Side-chain swaps in a minibinder against sigma-54 factor RpoN

A lone methionine sits among the leucines, valines and isoleucines of a mostly helical site on RpoN, the RNA polymerase sigma-54 factor of a Gammaproteobacteria bacterium. The binder is a 67-residue miniprotein with three helices. Every structure and every change in binding described here comes from calculation, and none has been measured.

Target sequence: MFGHYGKSRQFKYDLESVWNRLYRVSYSLCHDAHLAADLVQSTVEAALVNKHTITDFTSLERWLFKVLVNRWRDHCRTRKYHTNVDDEINLAQLDTPDTNNELNETVMHIHTAMSKLREEHREVLSLIAVEGFSYNQVANILDLPIGTVMSRLYRSRKHLRQHLSNSESLPKQSGSNVRSIK

Starting binder: MESLKNFLKEFKDFFSIILDYKQFKQHRKKRKKLFGKFFDDDEEEEEEKLKEKLKKVIKDLKRFLFE

Backbone model:
């Protein structure tokens, strides 16, 4: 069984089936469609290179998300060295309904609040909430004690609440009334 | 807790809908090139359904986040 899975048609189909799941997590980390796609492509390419060490779908799944997170972390390290682009979210990059009013602004505020989370909190929230991994699965993907995963999830929700409240409470400049959230 | 579980579900649905909109826009662009305005009414209805889903998810997400 070792090495057989990586040569099979099932491996190819499994890899294709995980693509959308990888992209959802990558997008929730990056808030940038192009970067998210690049990270997923890089992750899938790595799986093709290492396919002979992957033994089944559960191993493939765990391996792919681990590589994805590591590639995200590498990007964040490079970004912090050169520029701090995490602080900028604009409507042109968001795939939202074509309304230029309250709905688009609320979506922007949610993405902005997510982008202000620390990397380790954003990772845990994305893997658990967006992909639906269990605490044990996330602990294995991130190489963390399960208690650390749970505490990071708690803090990520708390910090998201704080960031979203701050973002939506700010009045617009010049000529606008104070915005209220219902 | 149930509040956390509900928050996580709505958070997942939020990102799913956002990505569905991306796919919808790509599909509409291809249709418009091939068929012009032939599907415009159908696409407006689909967009309204996605918009209503997004409004509901955002409302519930905020509710469960601030509980």
């Amino acid at each position: 069984m070792f090495g057989h899975y990586g040569k099979s048609r099932q491996f190819k189909y499994d890899l294709e089936s995980v693509w959308n799941r990888l992209y959802r997590v990558s997008y929730s980390l990056c808030h940038d469609a192009h970067l998210a796609a690049d990270l997923v492509q890089s992750t899938v390419e790595a799986a093709l290179v290492n396919k002979h060490t992957i033994t089944d779908f559960t191993s493939l799944e765990r391996w792919l998300f681990k590589v994805l997170v590591n590639r995200w972390r590498d990007h964040c390290r490079t970004r912090k060295y050169h520029t701090n682009v995490d602080d900028e979210i604009n409507l042109a990059q968001l795939d939202t309904p074509d309304t230029n009013n309250e709905l688009n602004e609320t979506v922007m505020h949610i993405h902005t609040a997510m982008s202000k989370l620390r990397e380790e909190h954003r990772e845990v929230l994305s893997l658990i909430a967006v992909e639906g991994f269990s605490y044990n699965q996330v602990a294995n993907i991130l190489d963390l004690p399960i208690g650390t995963v749970m505490s990071r999830l708690y803090r990520s929700r708390k910090h998201l609440r704080q960031h979203l409240s701050n973002s939506e409470s700010l009045p617009k400049q010049s000529g606008s009334n104070v915005r209220s959230i219902k | 807790m149930e509040s956390l579980k509900n928050f996580l579900k709505e958070f997942k649905d939020f990102f799913s809908i956002i990505l569905d909109y991306k796919q919808f826009k790509q599909h509409r662009k291809k249709r418009k090139k091939l068929f012009g305005k032939f599907f415009d009414d159908d696409e407006e209805e689909e967009e309204e359904k996605l918009k209503e889903k997004l409004k509901k998810v955002i409302k519930d997400l905020k509710r469960f986040l601030f509980e």

Each round makes swaps in the running best, initially the starting binder, and is judged against it. Swapped residues always belong to the binder.

Q: What does Ser3Glu + Leu19Ala, both in helix 1, do to the starting design?

A: Computed binding goes down, and the swaps are dropped. Ser3 hydrogen-bonds to the target's Arg157, while Leu19 rests against its Tyr23, Arg24 and Tyr27. Glutamate could upset the hydrogen bond's geometry, and alanine covers less surface than leucine. The variant has no reliable pose, however, so neither explanation can be checked.

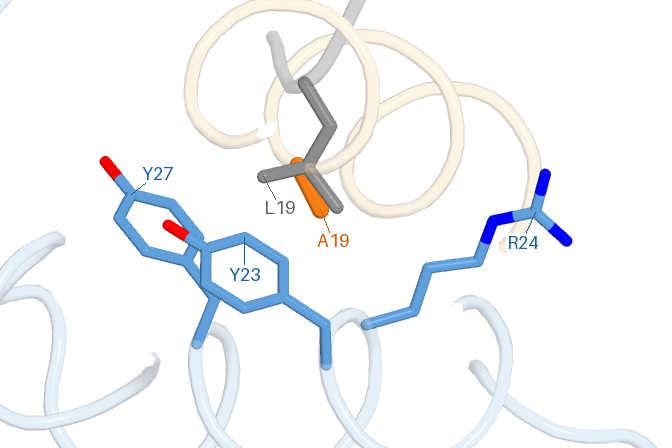
Leu19Ala beside target Tyr23, Arg24 and Tyr27, with the old side chain in gray, the new one in orange and target residues in blue. In every panel, a dashed line is a polar contact in that particular model; the discussion ignores those that don't recur across predictions.

Q: How does Leu8Tyr + Phe66Asn + Glu67Ser fare?

A: It ranks worse and is set aside. In helix 1, Leu8 meets the target's nonpolar Ile128, Ala129 and Leu153. Phe66, at the end of helix 3, lies against target Arg161, Leu164 and Ser165, and the terminal Glu67 has no lasting contact. Tyrosine's hydroxyl may suit the nonpolar patch poorly, but the new contacts are uncertain and no swap is isolated.

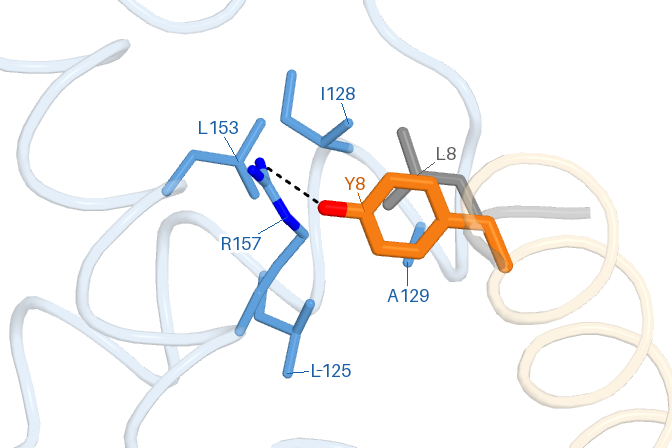
Leu8Tyr among target Leu125, Ile128, Ala129, Leu153 and Arg157.

Q: What follows from Tyr21His + Leu54Ser + Leu65Gln?

A: The trio is predicted to destabilize the complex greatly, so the starting design stays. Tyr21, in the loop after helix 1, contacts target Thr96 and Pro97. On helix 3, Leu54 meets target Pro97, Leu103 and Val107, and Leu65 meets Leu160 and Arg161, with a backbone hydrogen bond to the latter. The variant cannot be placed with confidence. Making both leucines polar plausibly erodes the hydrophobic face of helix 3.

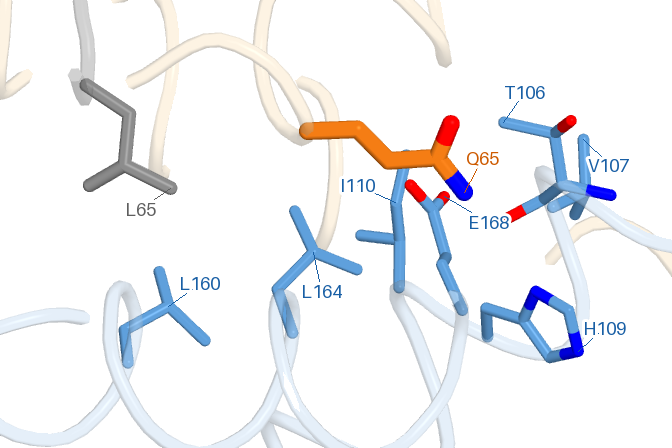
Leu65Gln laid onto the earlier design's pose, with target residues including Ile110, Leu160 and Leu164.

Q: What happens with Phe11Tyr + Phe15Met, a turn apart on helix 1?

A: Computed binding goes up, and this becomes the running best. Tyr11 keeps phenylalanine's target partners: Met114, Leu125, Ala129, Val130 and Leu160. Met15 retains target Ser28, His31 and Val130, gives up His111 and Met114, and adds Tyr27.

Elsewhere, binder Phe14 reaches target Met114, and binder Ser16 hydrogen-bonds to target Arg24. The binder's Leu8, Lys22 and Leu54 lose contact with Ile128, Asp95 and Pro97, respectively. Flexible methionine may let the helix settle while the ring at position 11 stays seated, but the credit belongs to the pair.

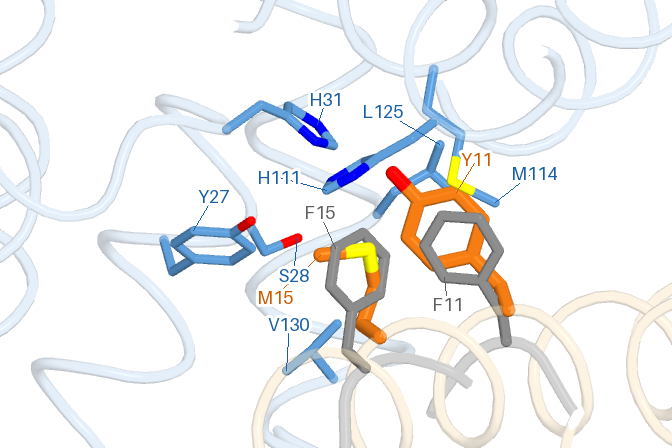
Phe11Tyr + Phe15Met with target Tyr27, Ser28, His31, His111, Met114, Leu125 and Val130.

Q: How does the calculation treat Asp20Val + Leu61Lys?

A: It strongly disfavors the pair, which is discarded. Asp20 in helix 1 only grazes target Arg24, and Leu61 in helix 3 only brushes target Ile110 and Met114. Such light contacts do not explain so large a loss, and no dependable pose emerges. One possibility is that lysine brings a charge too close to a hydrophobic surface.

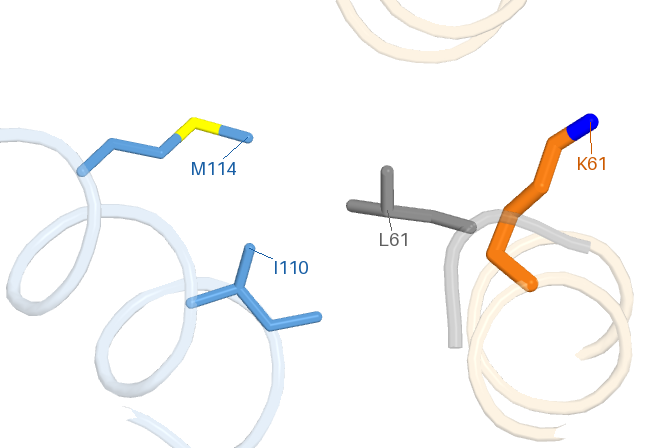
Leu61Lys laid onto the earlier design's pose, beside target Ile110 and Met114.

Q: Where does Tyr11Trp + Phe66Tyr rank?

A: It ranks far worse, leaving the running best unchanged. Tyr11 occupies the hydrophobic patch around target Met114, Leu125 and Leu160, and Phe66 lies against target Arg161, Leu164 and Ser165. Both replacements are aromatic but larger, and their contacts are unresolved. Tryptophan may be too bulky for the patch, though the added hydroxyl at position 66 could contribute.

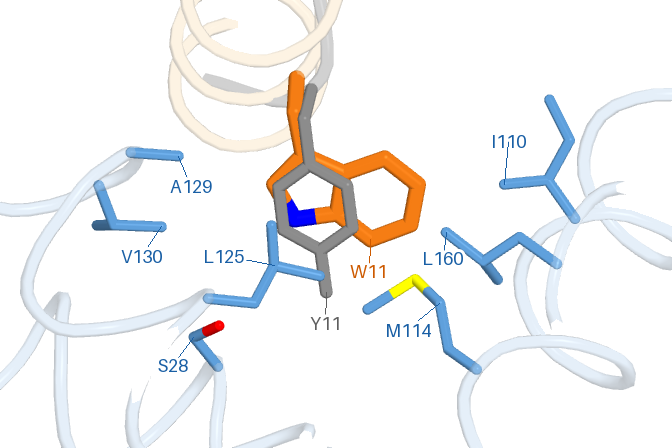
Tyr11Trp with target residues including Met114, Leu125, Ala129, Val130 and Leu160.

Q: What is the effect of Tyr11Leu + Ser16Ile?

A: The change is computed to be unfavorable and is not kept. Leu11 still meets target Met114, Leu125 and Ala129, but misses Val130 and Leu160. Ile16 merely skims target Arg24, where serine makes a hydrogen bond. Binder Phe7 and Phe14 also lose Leu125 and Met114, respectively, although binder Ile18 gains Val107. An underfilled patch and a missing hydrogen bond are both plausible costs.

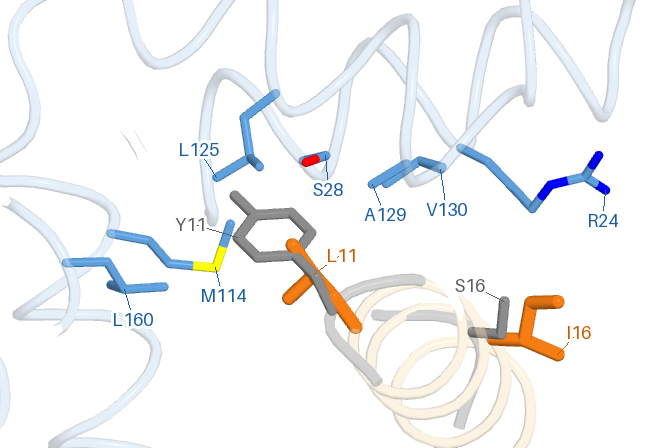
Tyr11Leu + Ser16Ile with target residues including Arg24, Met114, Leu125, Val130 and Leu160.

Q: What comes of Leu19Glu + Phe66Ser?

A: Computed binding is about the same, and the running best stays. Leu19's packing against target Tyr23, Arg24 and Tyr27 dwindles to glancing contact between Glu19 and the first two. Ser66 keeps only a light touch on target Arg161, and binder Ser16 loses its hydrogen bond to Arg24. The contacts do not explain this tolerance, which suggests that neither Leu19 nor Phe66 is essential here.

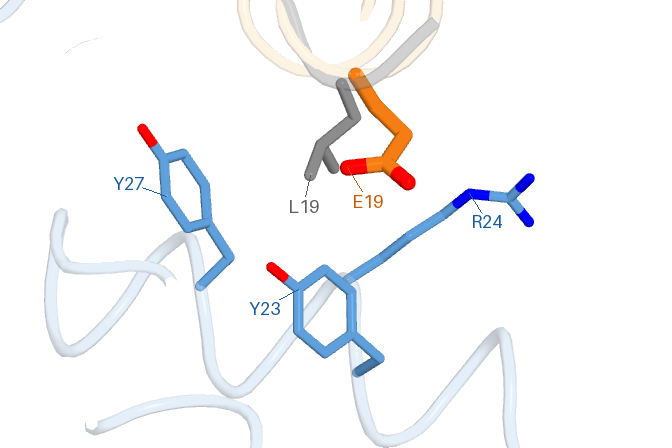
Leu19Glu beside target Tyr23, Arg24 and Tyr27.

Q: How does the complex respond to Phe7Ile + Phe66Gln?

A: Computed binding goes down sharply, and the swaps are dropped. Phe7 in helix 1 lies against target Leu125, Arg157 and Leu160, near the Arg161 and Leu164 that Phe66 covers. The variant's placement is uncertain. Because position 66 accepts serine in the previous round, suspicion leans toward Ile7, whose short, branched side chain may fail to span the ring's space.

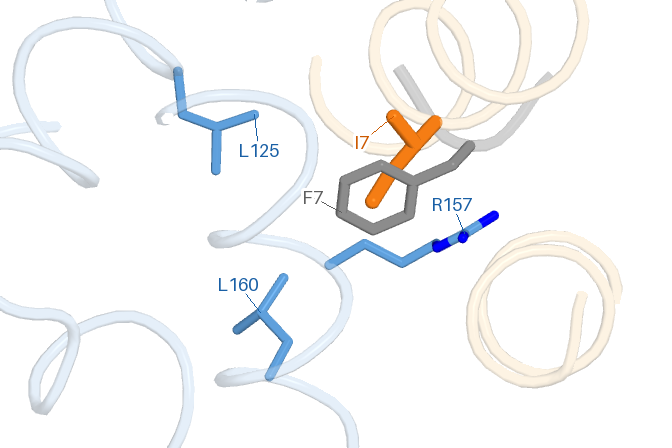
Phe7Ile beside target Leu125, Arg157 and Leu160.

Q: What does Leu8Phe + Lys22Leu do?

A: It ranks about level with the running best and is not adopted. Phe8 keeps leucine's contacts with target Ala129 and Leu153 and adds Leu125 and Ile128. In the loop, position 22 trades target Leu94 for Tyr27. Meanwhile, binder Tyr11 loses Ala129, and binder Lys62 loses its salt bridge to target Glu168. These losses may offset the extra packing.

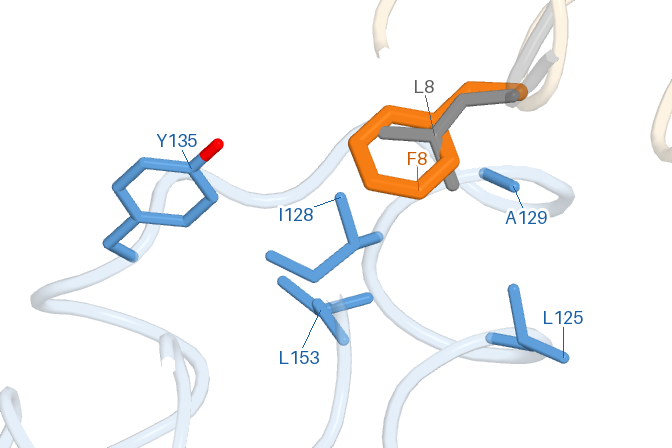
Leu8Phe among target Leu125, Ile128, Ala129, Tyr135 and Leu153.

Q: What is predicted for Leu8Asp + Phe14Tyr?

A: The pair is computed to be highly unfavorable and is set aside. Leu8 contacts target Ala129 and Leu153, while Phe14, farther along helix 1, contacts target Val107, Ile110, His111 and Met114. No trustworthy pose results. Burying a carboxylate or a hydroxyl against these largely nonpolar surfaces is probably costly, since each must shed water.

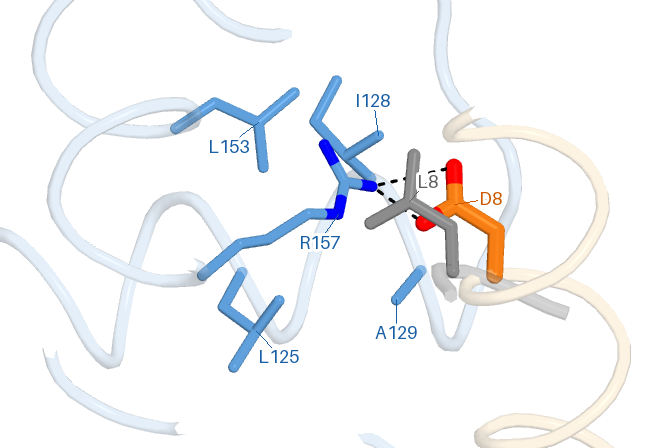
Leu8Asp among target Leu125, Ile128, Ala129, Leu153 and Arg157.

Q: How does Tyr11Leu + Lys22Ile compare with the running best?

A: It is disfavored by the calculation and is not carried forward. Leu11 again misses target Val130 and Leu160, and binder Phe7 again loses Leu125. Ile22 meets target Tyr27 and Leu91 in place of Leu94. Binder Met15 trades Tyr27 for Met114, and binder Leu8 loses Ala129. Similar losses alongside different companion swaps suggest that leucine is too small at position 11.

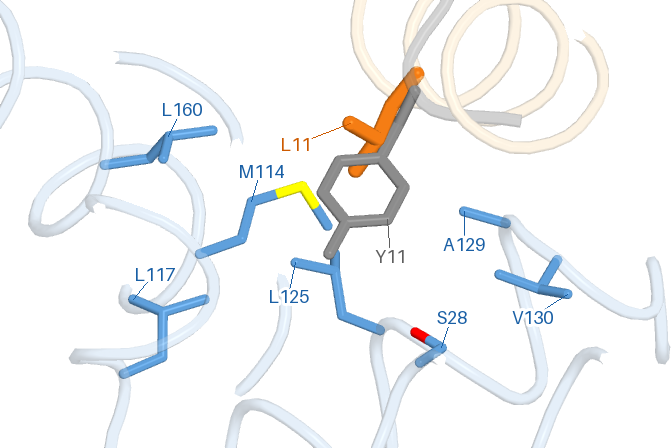
Tyr11Leu with target residues including Met114, Leu125, Ala129, Val130 and Leu160.

Q: What results from Leu4Glu + Lys37Asn + Lys62Tyr?

A: The set is predicted to stabilize the complex and becomes the running best. Leu4, early in helix 1, only brushes target Tyr135, Leu153 and Arg157, whereas Glu4 rests against Leu153. Loop position 37 has no lasting target contact before or after. In helix 3, Tyr62 exchanges lysine's salt bridge to target Glu168 for packing against Ile110, Leu164 and Val178. Covering that nonpolar surface may be worth more than the ion pair, although this swap is not tested alone.

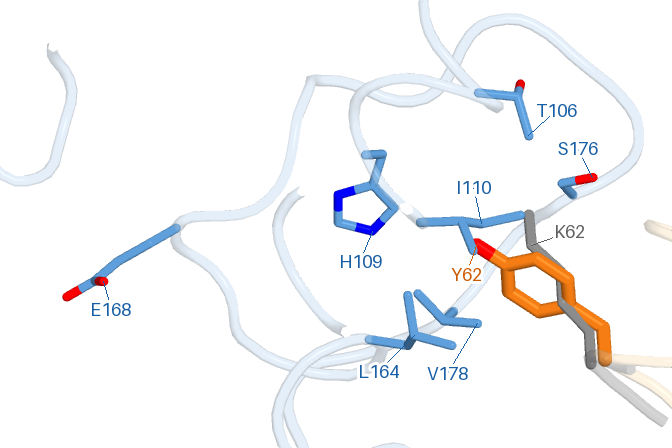
Lys62Tyr with target residues including Ile110, Leu164, Glu168 and Val178.

Q: Where does Met1Ser + Phe14His leave the design?

A: It ranks far worse, so both swaps are discarded. Met1, at the chain's start, has no persistent target partner, while Phe14 sits against target Val107, Ile110 and Met114. The new contacts cannot be established, but the smaller, more polar histidine is the likelier cause. That reading also fits the round containing Phe14Tyr, another more polar ring.

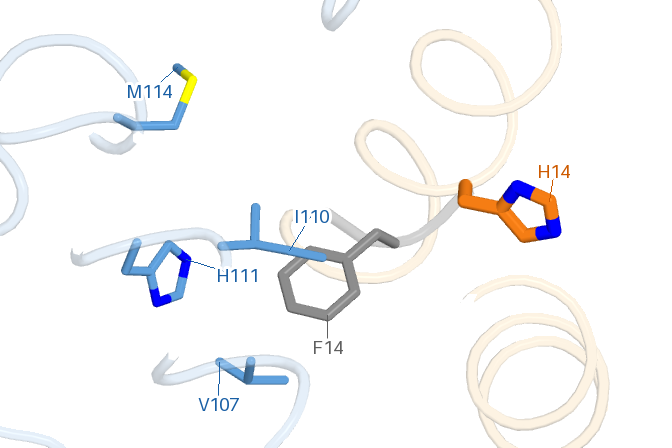
Phe14His beside target Val107, Ile110, His111 and Met114.

Q: What happens with Tyr21Leu + Lys22Pro, in the loop after helix 1?

A: The pair is favored by the calculation and becomes the running best. Beforehand, Tyr21 contacts target Pro97, and Lys22 contacts target Ala33 and Asp95. With the swaps the pose shifts: Leu21 settles against target Leu91 and Leu94, while Pro22 just grazes Gln93. Binder Phe24 gains target Tyr27, Ala33 and Ile89, and binder Ile18 loses Tyr27. Proline restricts the backbone and may help present its hydrophobic neighbors, though the swaps' effects cannot be separated.

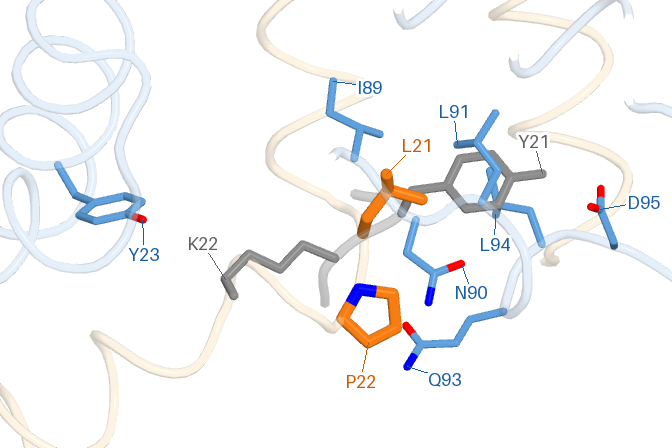
Tyr21Leu + Lys22Pro with target residues including Ile89, Leu91, Gln93, Leu94 and Asp95.

The overall best carries Leu4Glu + Phe11Tyr + Phe15Met + Tyr21Leu + Lys22Pro + Lys37Asn + Lys62Tyr. It ranks far better than the start, and its interface is predicted with confidence.

Final binder: MESEKNFLKEYKDFMSIILDLPQFKQHRKKRKKLFGNFFDDDEEEEEEKLKEKLKKVIKDLYRFLFE

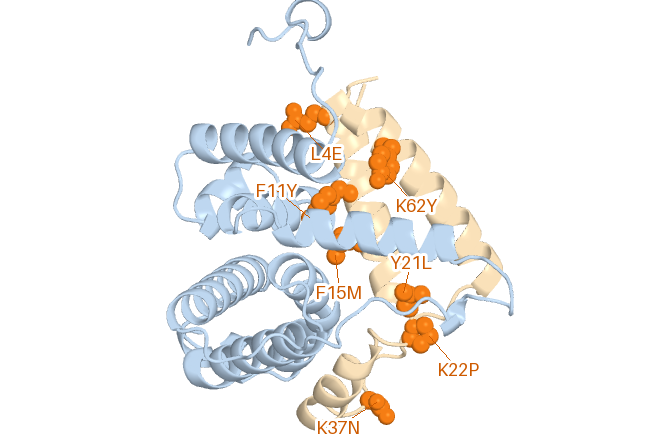
The whole final complex, with the target in pale blue, the binder in pale orange and side chains that differ from the start as orange spheres.

For this target, the predictions favor an aromatic, largely hydrophobic face on helix 1. Binder Phe7 covers target Leu125, Arg157 and Leu160, Tyr11 spans the patch around Met114, Val130 and Leu160, and Phe14 covers Val107, Ile110 and Met114. Position 8 appears to accept leucine or phenylalanine, and methionine at 15 is favored together with Tyr11. On helix 3, the preferred design sets Leu54, Ile58, Leu61, Tyr62 and Leu65 along the target surface formed by Leu103, Val107, Ile110, Leu160 and Leu164.

The favored loop pairs Leu21 with Pro22 and brings binder Phe24 onto the target. Helix 2 adds salt bridges from binder Lys30 and Arg31 to target Asp38 and Glu16, plus packing around target Trp19, although no round tests those binder residues. Positions 19 and 66 seem more forgiving than their contacts imply.

Because swaps come in groups, advice on any one position is an inference. With that limit, the predictions argue against leucine or tryptophan at 11, isoleucine at 7, more polar side chains at 8 and 14, and polar or charged replacements for the leucines at 54, 61 and 65.